Biochemist: The target is Enhancer of rudimentary homolog from Caenorhabditis: MSTSSHTILLIQTSPRLDSRTWADYESITDALDAICSMYEEFLSKKAAGGPVTYDVSQVYEFLDKLSDVSLMIFNRETGQYIGRTRAWIKQQVYEMMRGRCEHPKSGEKVIVGY

The starting binder is a nanobody: EVQVVESGGGLVQPGGSLRLSCAASGFTAPFRFISVAWYRQAPGNQHERVAIIGSNGPIHYRDSVKGRFTISRDNAKNTGYLQMNSLKSEDTAVYYCATRNNRILSEEGNKIYWGQGTQVTVSS

Predicted structure:
């Protein structure tokens, strides 16, 4: 199974069209990791400081505030990009974060910083 | 200005070990938000990603290096590492550190910052 699929993240952060941006990644996992980091950036701009505990539901809330978010994922078998929307992205983020929590050490958590 | 500097390359015999370091500076975000990847390029070949450690902890290795290489990071020192054990002649390449602020809405945008490369040569 190929673990490397070129992935393009498309984001529009507000209703304004000039709020559109993008990034590309070598894998879906890389893109999902970046999505989680953008949420931390959003919190940092709003918070007075201090650590943030891991909370997948807050990532979902963040994704829902974006005017648009999607992934274009290259399928090596077909040679085509497949588009995935917000709902699919939420499920992938949930699964990735749940996998991190399946092997806790004395309550260890993924720490989302400011 | 973001700067990325690799070190730790050299000449070793097959079966030997090297530890590469990737020192980064100038990002507008704490280093824990910076993804760190190691790529390599041998003459006549395309770049290939060897390993990546994401800002939130996911690690992935190219199949050919699994079990021999270990990627890690020290966020307090703004440094990533690649421990390379059981080196083979096939590992001979220039190794590049690639860094990206995963907060793509930051001032760095979606840009990937590369070091200049460090030569690793595995030969008897």
């Amino acid at each position: 199974m190929s673990t490397s699929s070129h992935t393009i993240l498309l984001i529009q952060t507000s209703p304004r069209l000039d709020s559109r941006t993008w990034a590309d990644y070598e894998s879906i996992t890389d893109a999902l990791d970046a999505i989680c980091s953008m949420y931390e950036e959003f919190l940092s701009k709003k918070a007075a400081g201090g650590p943030v505990t891991y909370d997948v539901s807050q990532v979902y809330e963040f994704l829902d505030k974006l005017s648009d978010v999607s992934l274009m994922i290259f399928n090596r078998e077909t040679g085509q990009y497949i588009g995935r929307t917000r709902a699919w992205i939420k499920q992938q983020v949930y699964e990735m974060m749940r996998g991190r929590c399946e092997h806790p050490k004395s309550g260890e958590k993924v720490i989302v910083g400011y | 200005e973001v700067q990325v500097v690799e070190s730790g390359g050299g000449l070793v015999q097959p079966g030997g070990s090297l530890r590469l370091s990737c020192a980064a500076s100038g990002f507008t975000a704490p280093f824990r938000f910076i993804s760190v990847a190691w790529y390599r390029q041998a003459p006549g070949n395309q770049h290939e990603r060897v390993a990546i450690i994401g800002s939130n902890g996911p690690i992935h290795y190219r199949d050919s290096v699994k079990g021999r290489f270990t990627i890690s990071r020290d966020n307090a020192k703004n440094t990533g590492y690649l421990q390379m054990n059981s080196l083979k002649s096939e590992d001979t390449a220039v190794y590049y550190c690639a860094t990206r602020n995963n907060r793509i809405l930051s001032e760095e945008g979606n840009k990937i910052y590369w070091g200049q490369g460090t030569q690793v040569t595995v030969s008897s």

How does it sit?

Structural biologist: Every structure and binding outcome here is computed, not measured. Numbering runs sequentially along each chain. The binder's CDR2 meets the target helix carrying Asp33 and Ser37, while CDR3 spans that helix and the strand around Ala23. Framework Arg49 forms salt bridges with target Glu26 and Asp30.

Biochemist: Is the binder mutation N56F worth making?

Structural biologist: Asn56, in CDR2, hydrogen-bonds to target Asp33, Ser37 and Arg100. Replacing it probably pays, with a gain predicted. Phenylalanine packs against target Cys36, Glu40, Met96, Met97 and Arg100, likely covering a partly nonpolar patch. This design becomes the parent sequence.

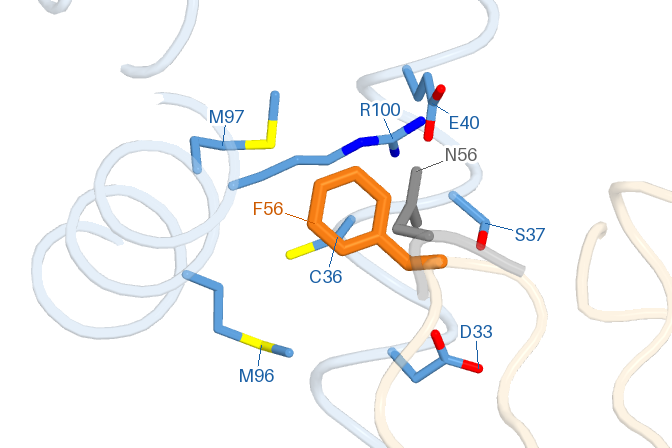
N56F, with the old side chain gray, the new one orange, and target residues including Cys36, Met96 and Met97 blue. These views use one predicted model apiece and draw its polar contacts as dashes; the discussion ignores those that don't recur across predictions.

Biochemist: Which way does affinity move with S55N?

Structural biologist: Neighbouring Ser55 hydrogen-bonds to target Asp33 and Ser37. Predicted affinity stays about level. Asparagine's side chain keeps the Ser37 bond and swaps Asp33 for target Glu40, apparently an even trade. Serine stays.

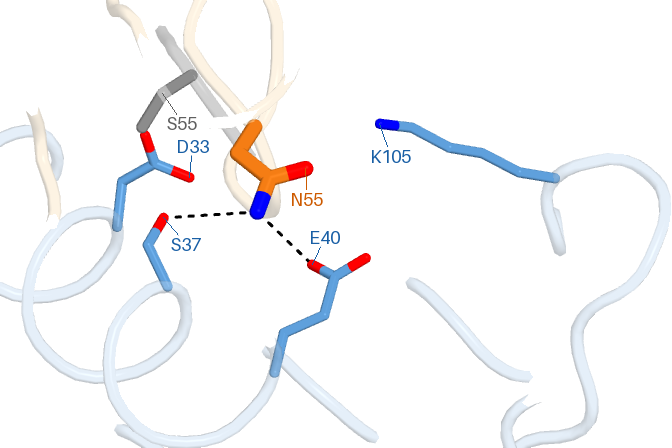
S55N beside target Asp33, Ser37 and Glu40.

Biochemist: Does F56Y with R103K help or hurt?

Structural biologist: Phe56 covers the methionine patch, and CDR3's Arg103 pairs with target Glu41. The combination is predicted to hurt. Lysine keeps the salt bridge, while tyrosine exchanges target Met96 for Tyr54. Its hydroxyl may fit poorly, but neither mutation is isolated.

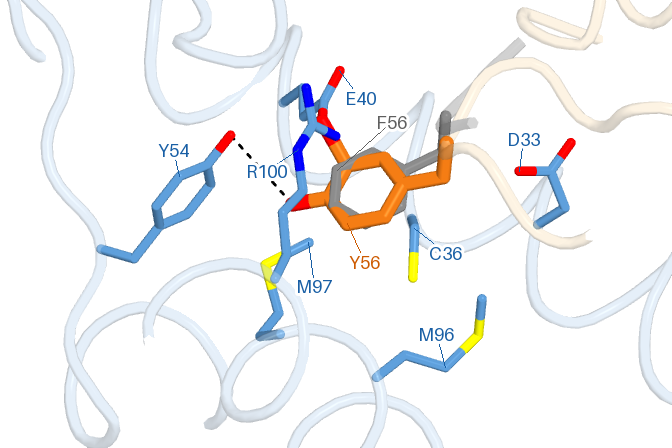
F56Y near target Tyr54, Met96 and Met97.

Biochemist: Is F56K worthwhile?

Structural biologist: Phe56 reaches target Met96, Met97 and Arg100. Probably not, as binding is predicted to fall. Lysine loses those contacts, and its salt bridge to target Glu40 seemingly cannot compensate.

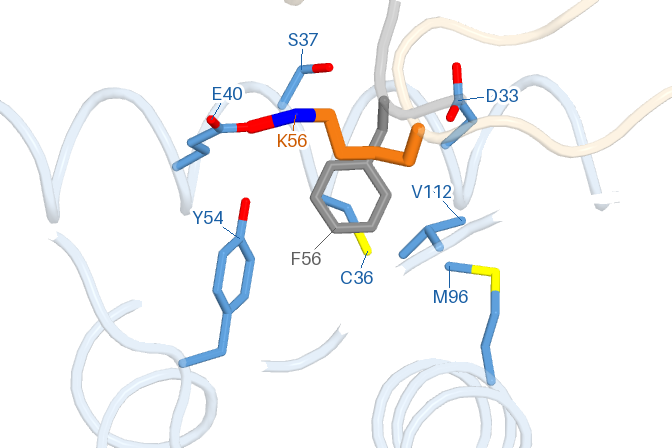
F56K near target Cys36, Glu40 and Met96.

Biochemist: Where does P58T take affinity?

Structural biologist: Pro58, in CDR2, rests on target Thr29 and Asp33. Predicted affinity moves upward. Threonine keeps that packing and hydrogen-bonds to Asp33 through both side chain and backbone, as does binder Gly57 through its backbone. Proline has no donor for that carboxylate, which likely explains the gain. P58T joins the parent sequence.

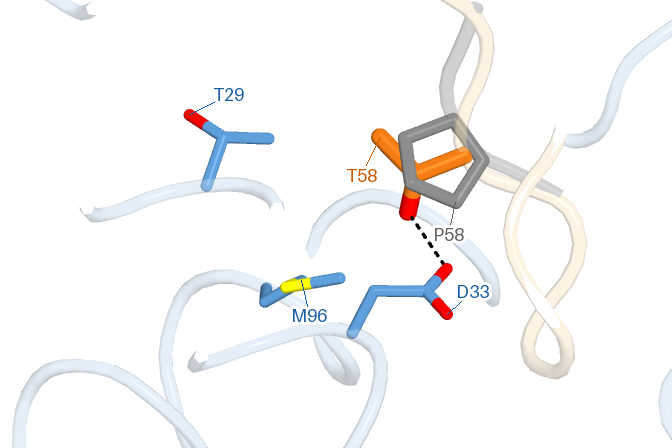
P58T beside target Thr29 and Asp33.

Biochemist: Say whether R103L with I104L helps or hurts.

Structural biologist: In CDR3, Arg103 pairs with target Glu41 but lies near the positive Lys45, and Ile104 touches target Thr21 and Ala23. The pair is predicted to help. Both leucines reach target Met38. Added nonpolar packing and relieved repulsion may contribute, though the credit cannot be divided. Both are carried forward.

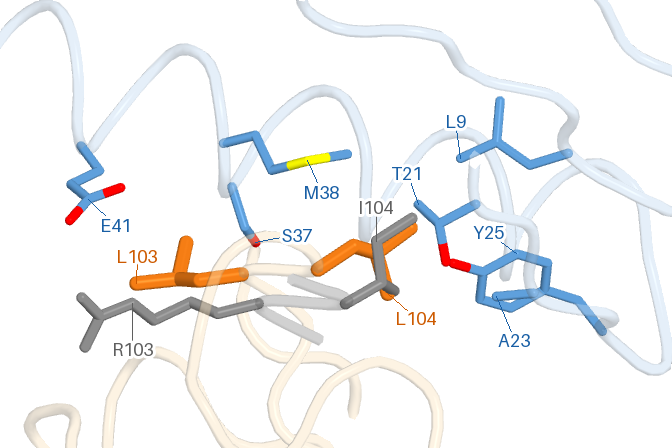
R103L and I104L near target Ala23, Met38 and Glu41.

Biochemist: Would S55M with F56Y be worth it?

Structural biologist: Ser55 bonds to target Asp33 and Ser37, beside Phe56 on the methionine patch. Probably not, since a large loss is predicted. Serine's side-chain bonds disappear, and tyrosine bonds to target Glu40 while leaving Met96 and Met97. Either change could be responsible.

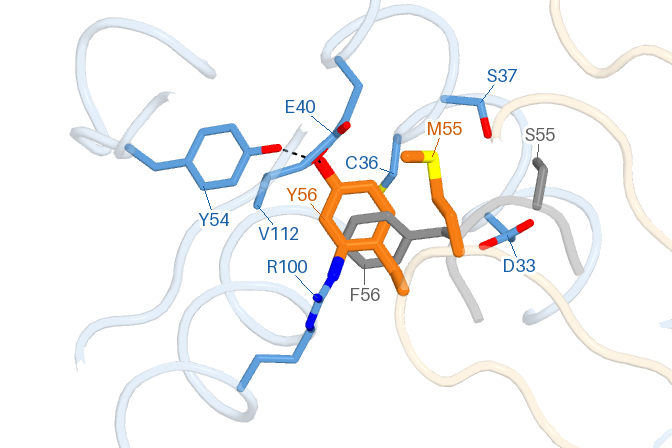
S55M and F56Y near target Asp33, Ser37 and Glu40.

Biochemist: Which direction for G54R?

Structural biologist: Gly54, in CDR2, only grazes target Asp33. Computed affinity goes downward. Arginine forms a salt bridge with target Asp30 and lies against Thr29 and Asp33, apparently displacing binder Thr58, which loses its packing there.

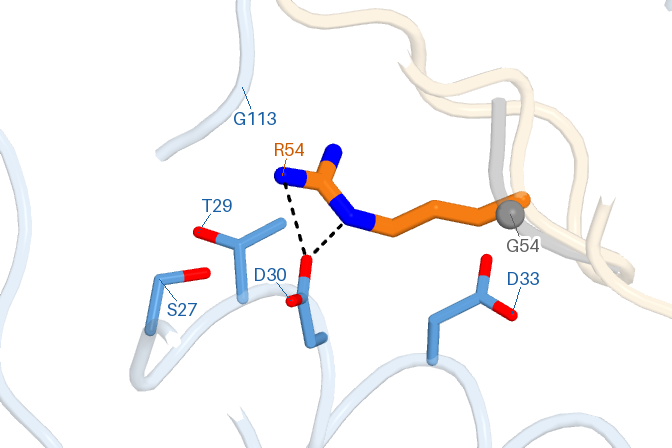
G54R near target Thr29, Asp30 and Asp33.

Biochemist: Does F56W help or hurt?

Structural biologist: Phe56 lies against target Cys36, Met96 and Met97. Neither, by the prediction. Tryptophan keeps that packing and bonds to target Glu40, but binder Ser55 loses a bond to target Asp33. The patch seems to accept a larger ring. Phenylalanine stays.

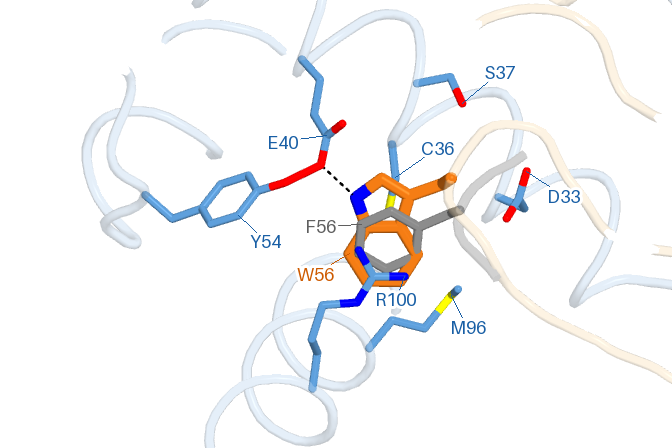
F56W near target Cys36, Glu40 and Met96.

Biochemist: Is there a case for F56G?

Structural biologist: Phe56 spans the target helices bearing Cys36 and Met97. Probably not, with binding predicted to fall steeply. No reliable pose emerges, so contacts cannot be read, but losing the ring plausibly removes an anchor.

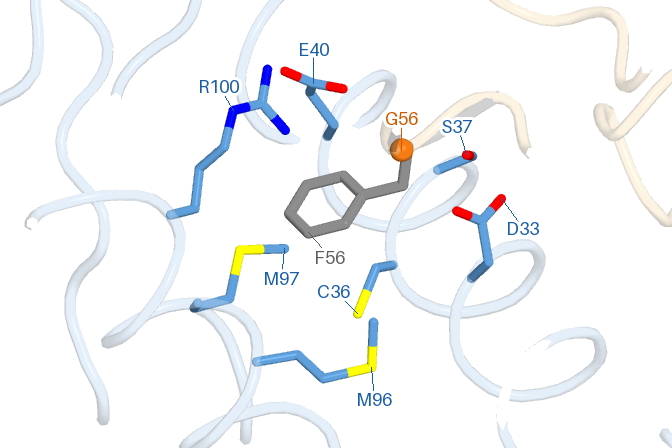
F56G laid onto the parent's pose, near target Cys36, Met96 and Met97.

Biochemist: How does affinity respond to F33L?

Structural biologist: Binder Phe33, in CDR1, leans on target Glu41. Predicted affinity drops. Leucine still touches Glu41, and binder Arg32 gains a salt bridge to it, so the contacts don't explain the loss.

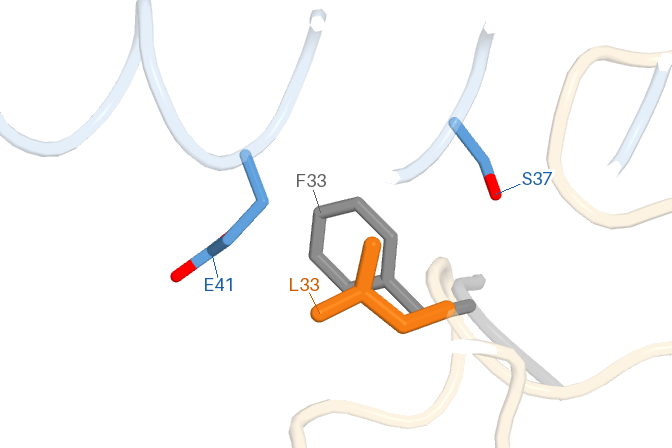
F33L beside target Ser37 and Glu41.

Biochemist: Is S55T with L103E a help or a hindrance?

Structural biologist: Ser55 bonds to target Asp33 and Ser37, while Leu103 touches target Met38 and Glu41. The design is predicted to bind far worse. Threonine loses the side-chain bond to Asp33, and glutamate gives up leucine's packing while placing negative charge near Glu41. Both may cost binding.

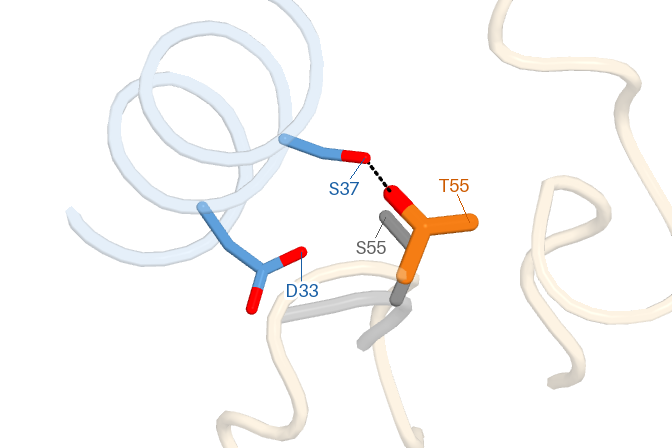
S55T beside target Asp33 and Ser37.

Biochemist: Is N102I worth a try?

Structural biologist: Asn102, in CDR3, sits against target Ala34. Probably not, as a large decline is expected. Isoleucine adds contact with target Ser37, but binder Tyr39 and Arg49 lose packing against target Glu26, and binder Ser55 loses a bond to target Asp33. The nanobody may be nudged out of position.

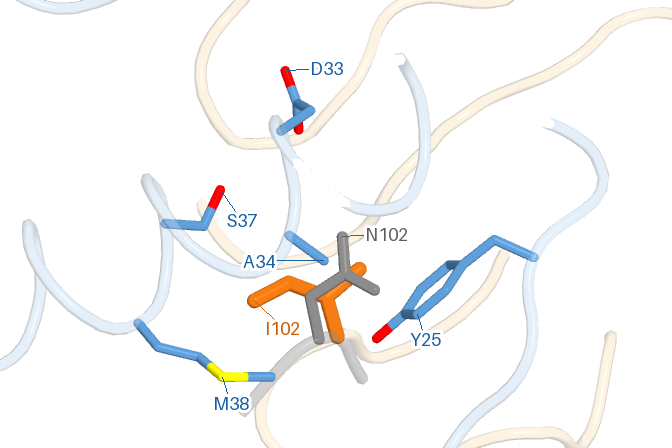
N102I near target Asp33, Ala34 and Ser37.

Biochemist: Which way with S55L?

Structural biologist: Ser55's hydroxyl links target Asp33 and Ser37. Modelled affinity goes down. Leucine touches target Cys36, Ser37 and Glu40, but that packing apparently cannot replace the hydrogen bonds.

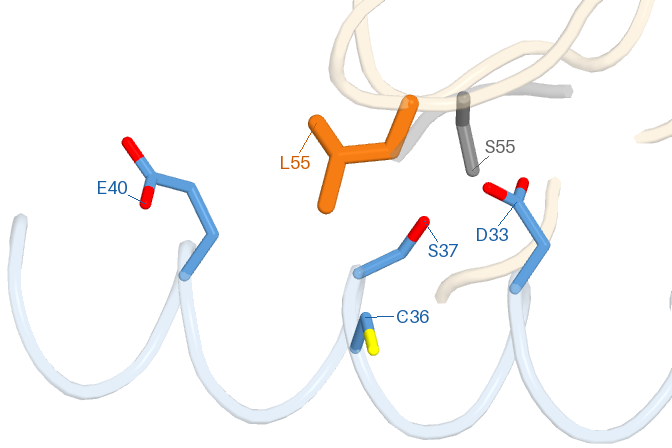
S55L near target Asp33, Ser37 and Glu40, with the old binder laid onto the new pose.

Biochemist: Say whether F56N hurts or helps.

Structural biologist: Phe56 covers target Cys36, Met96 and Met97. Returning to asparagine is predicted to hurt. It contacts only target Arg100, and binder Gly57 and Thr58 lose their backbone bonds to target Asp33, suggesting that the ring also steadies the loop.

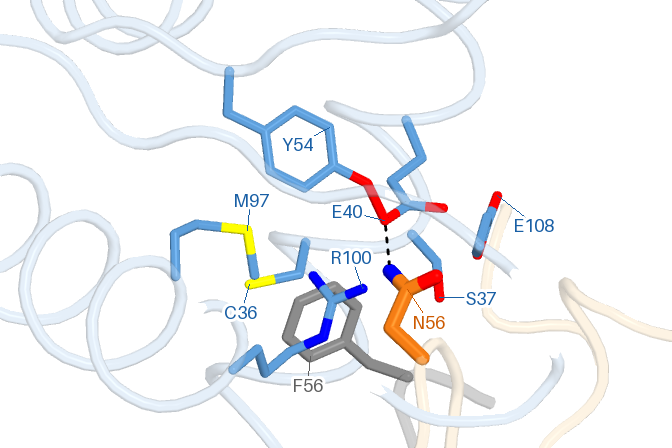
F56N near target Cys36, Met97 and Arg100.

Biochemist: Would S55V pay off?

Structural biologist: Ser55 offers its hydroxyl to target Asp33 and Ser37. Probably not, given a sharp predicted loss. Valine touches Ser37 without bonding to it, and binder Phe56 loses contact with target Asp33 and Met96. Branching close to the backbone may crowd the loop.

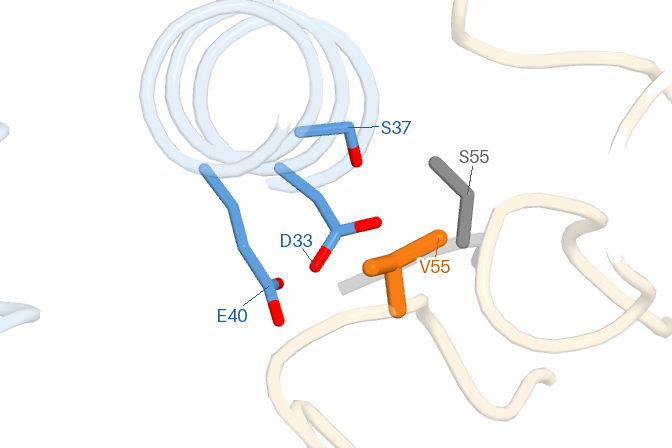
S55V beside target Asp33, Ser37 and Glu40.

Biochemist: Where does affinity go with S55K?

Structural biologist: Ser55 holds target Asp33 by backbone and side chain, and also bonds to Ser37. Predicted affinity falls steeply. Lysine pairs with target Glu40, but those hydrogen bonds vanish, as does binder Gly57's bond to Asp33. The network likely matters more than the salt bridge.

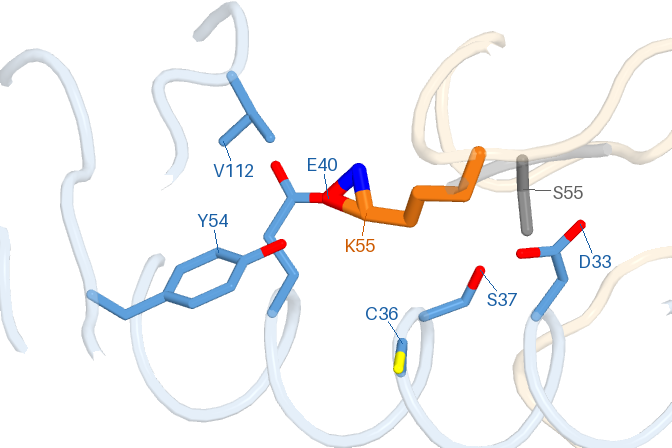
S55K near target Asp33, Ser37 and Glu40, with the old binder laid onto the new pose.

Biochemist: Which design ranks best overall?

Structural biologist: The one carrying N56F, P58T, R103L and I104L, which has a confidently modelled interface and is predicted to bind far better than the start: EVQVVESGGGLVQPGGSLRLSCAASGFTAPFRFISVAWYRQAPGNQHERVAIIGSFGTIHYRDSVKGRFTISRDNAKNTGYLQMNSLKSEDTAVYYCATRNNLLLSEEGNKIYWGQGTQVTVSS

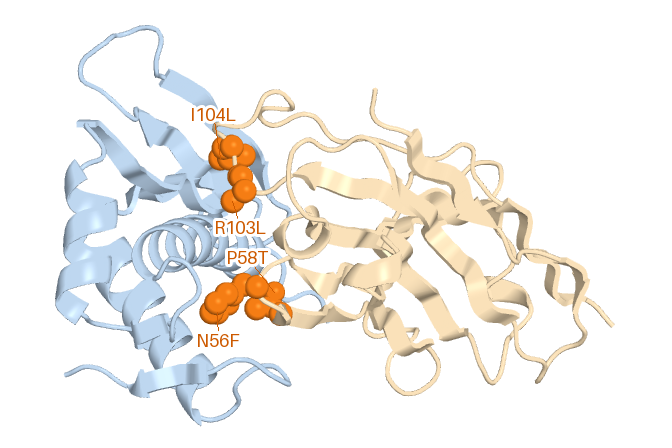
The final complex, with the target pale blue, the binder pale orange, and side chains that differ from the start as orange spheres.

Biochemist: So what does this target want from a binder?

Structural biologist: The predictions favor phenylalanine or tryptophan at binder position 56, covering target Cys36, Met96 and Met97. Around it they favor compact hydrogen-bonding residues facing target Asp33 and Ser37: serine or asparagine at 55 and threonine at 58. In CDR3 they favor leucines at 103 and 104, judged as a pair, against target Met38. Binder Phe33, Gly54 and Asn102 each outrank the one alternative tried.

They disfavor aliphatic residues or lysine at 55, and glycine, asparagine or lysine at 56. Although this face of the target is acidic, added positive charge is predicted to lose binding where its salt bridge comes at the expense of existing packing or hydrogen bonds.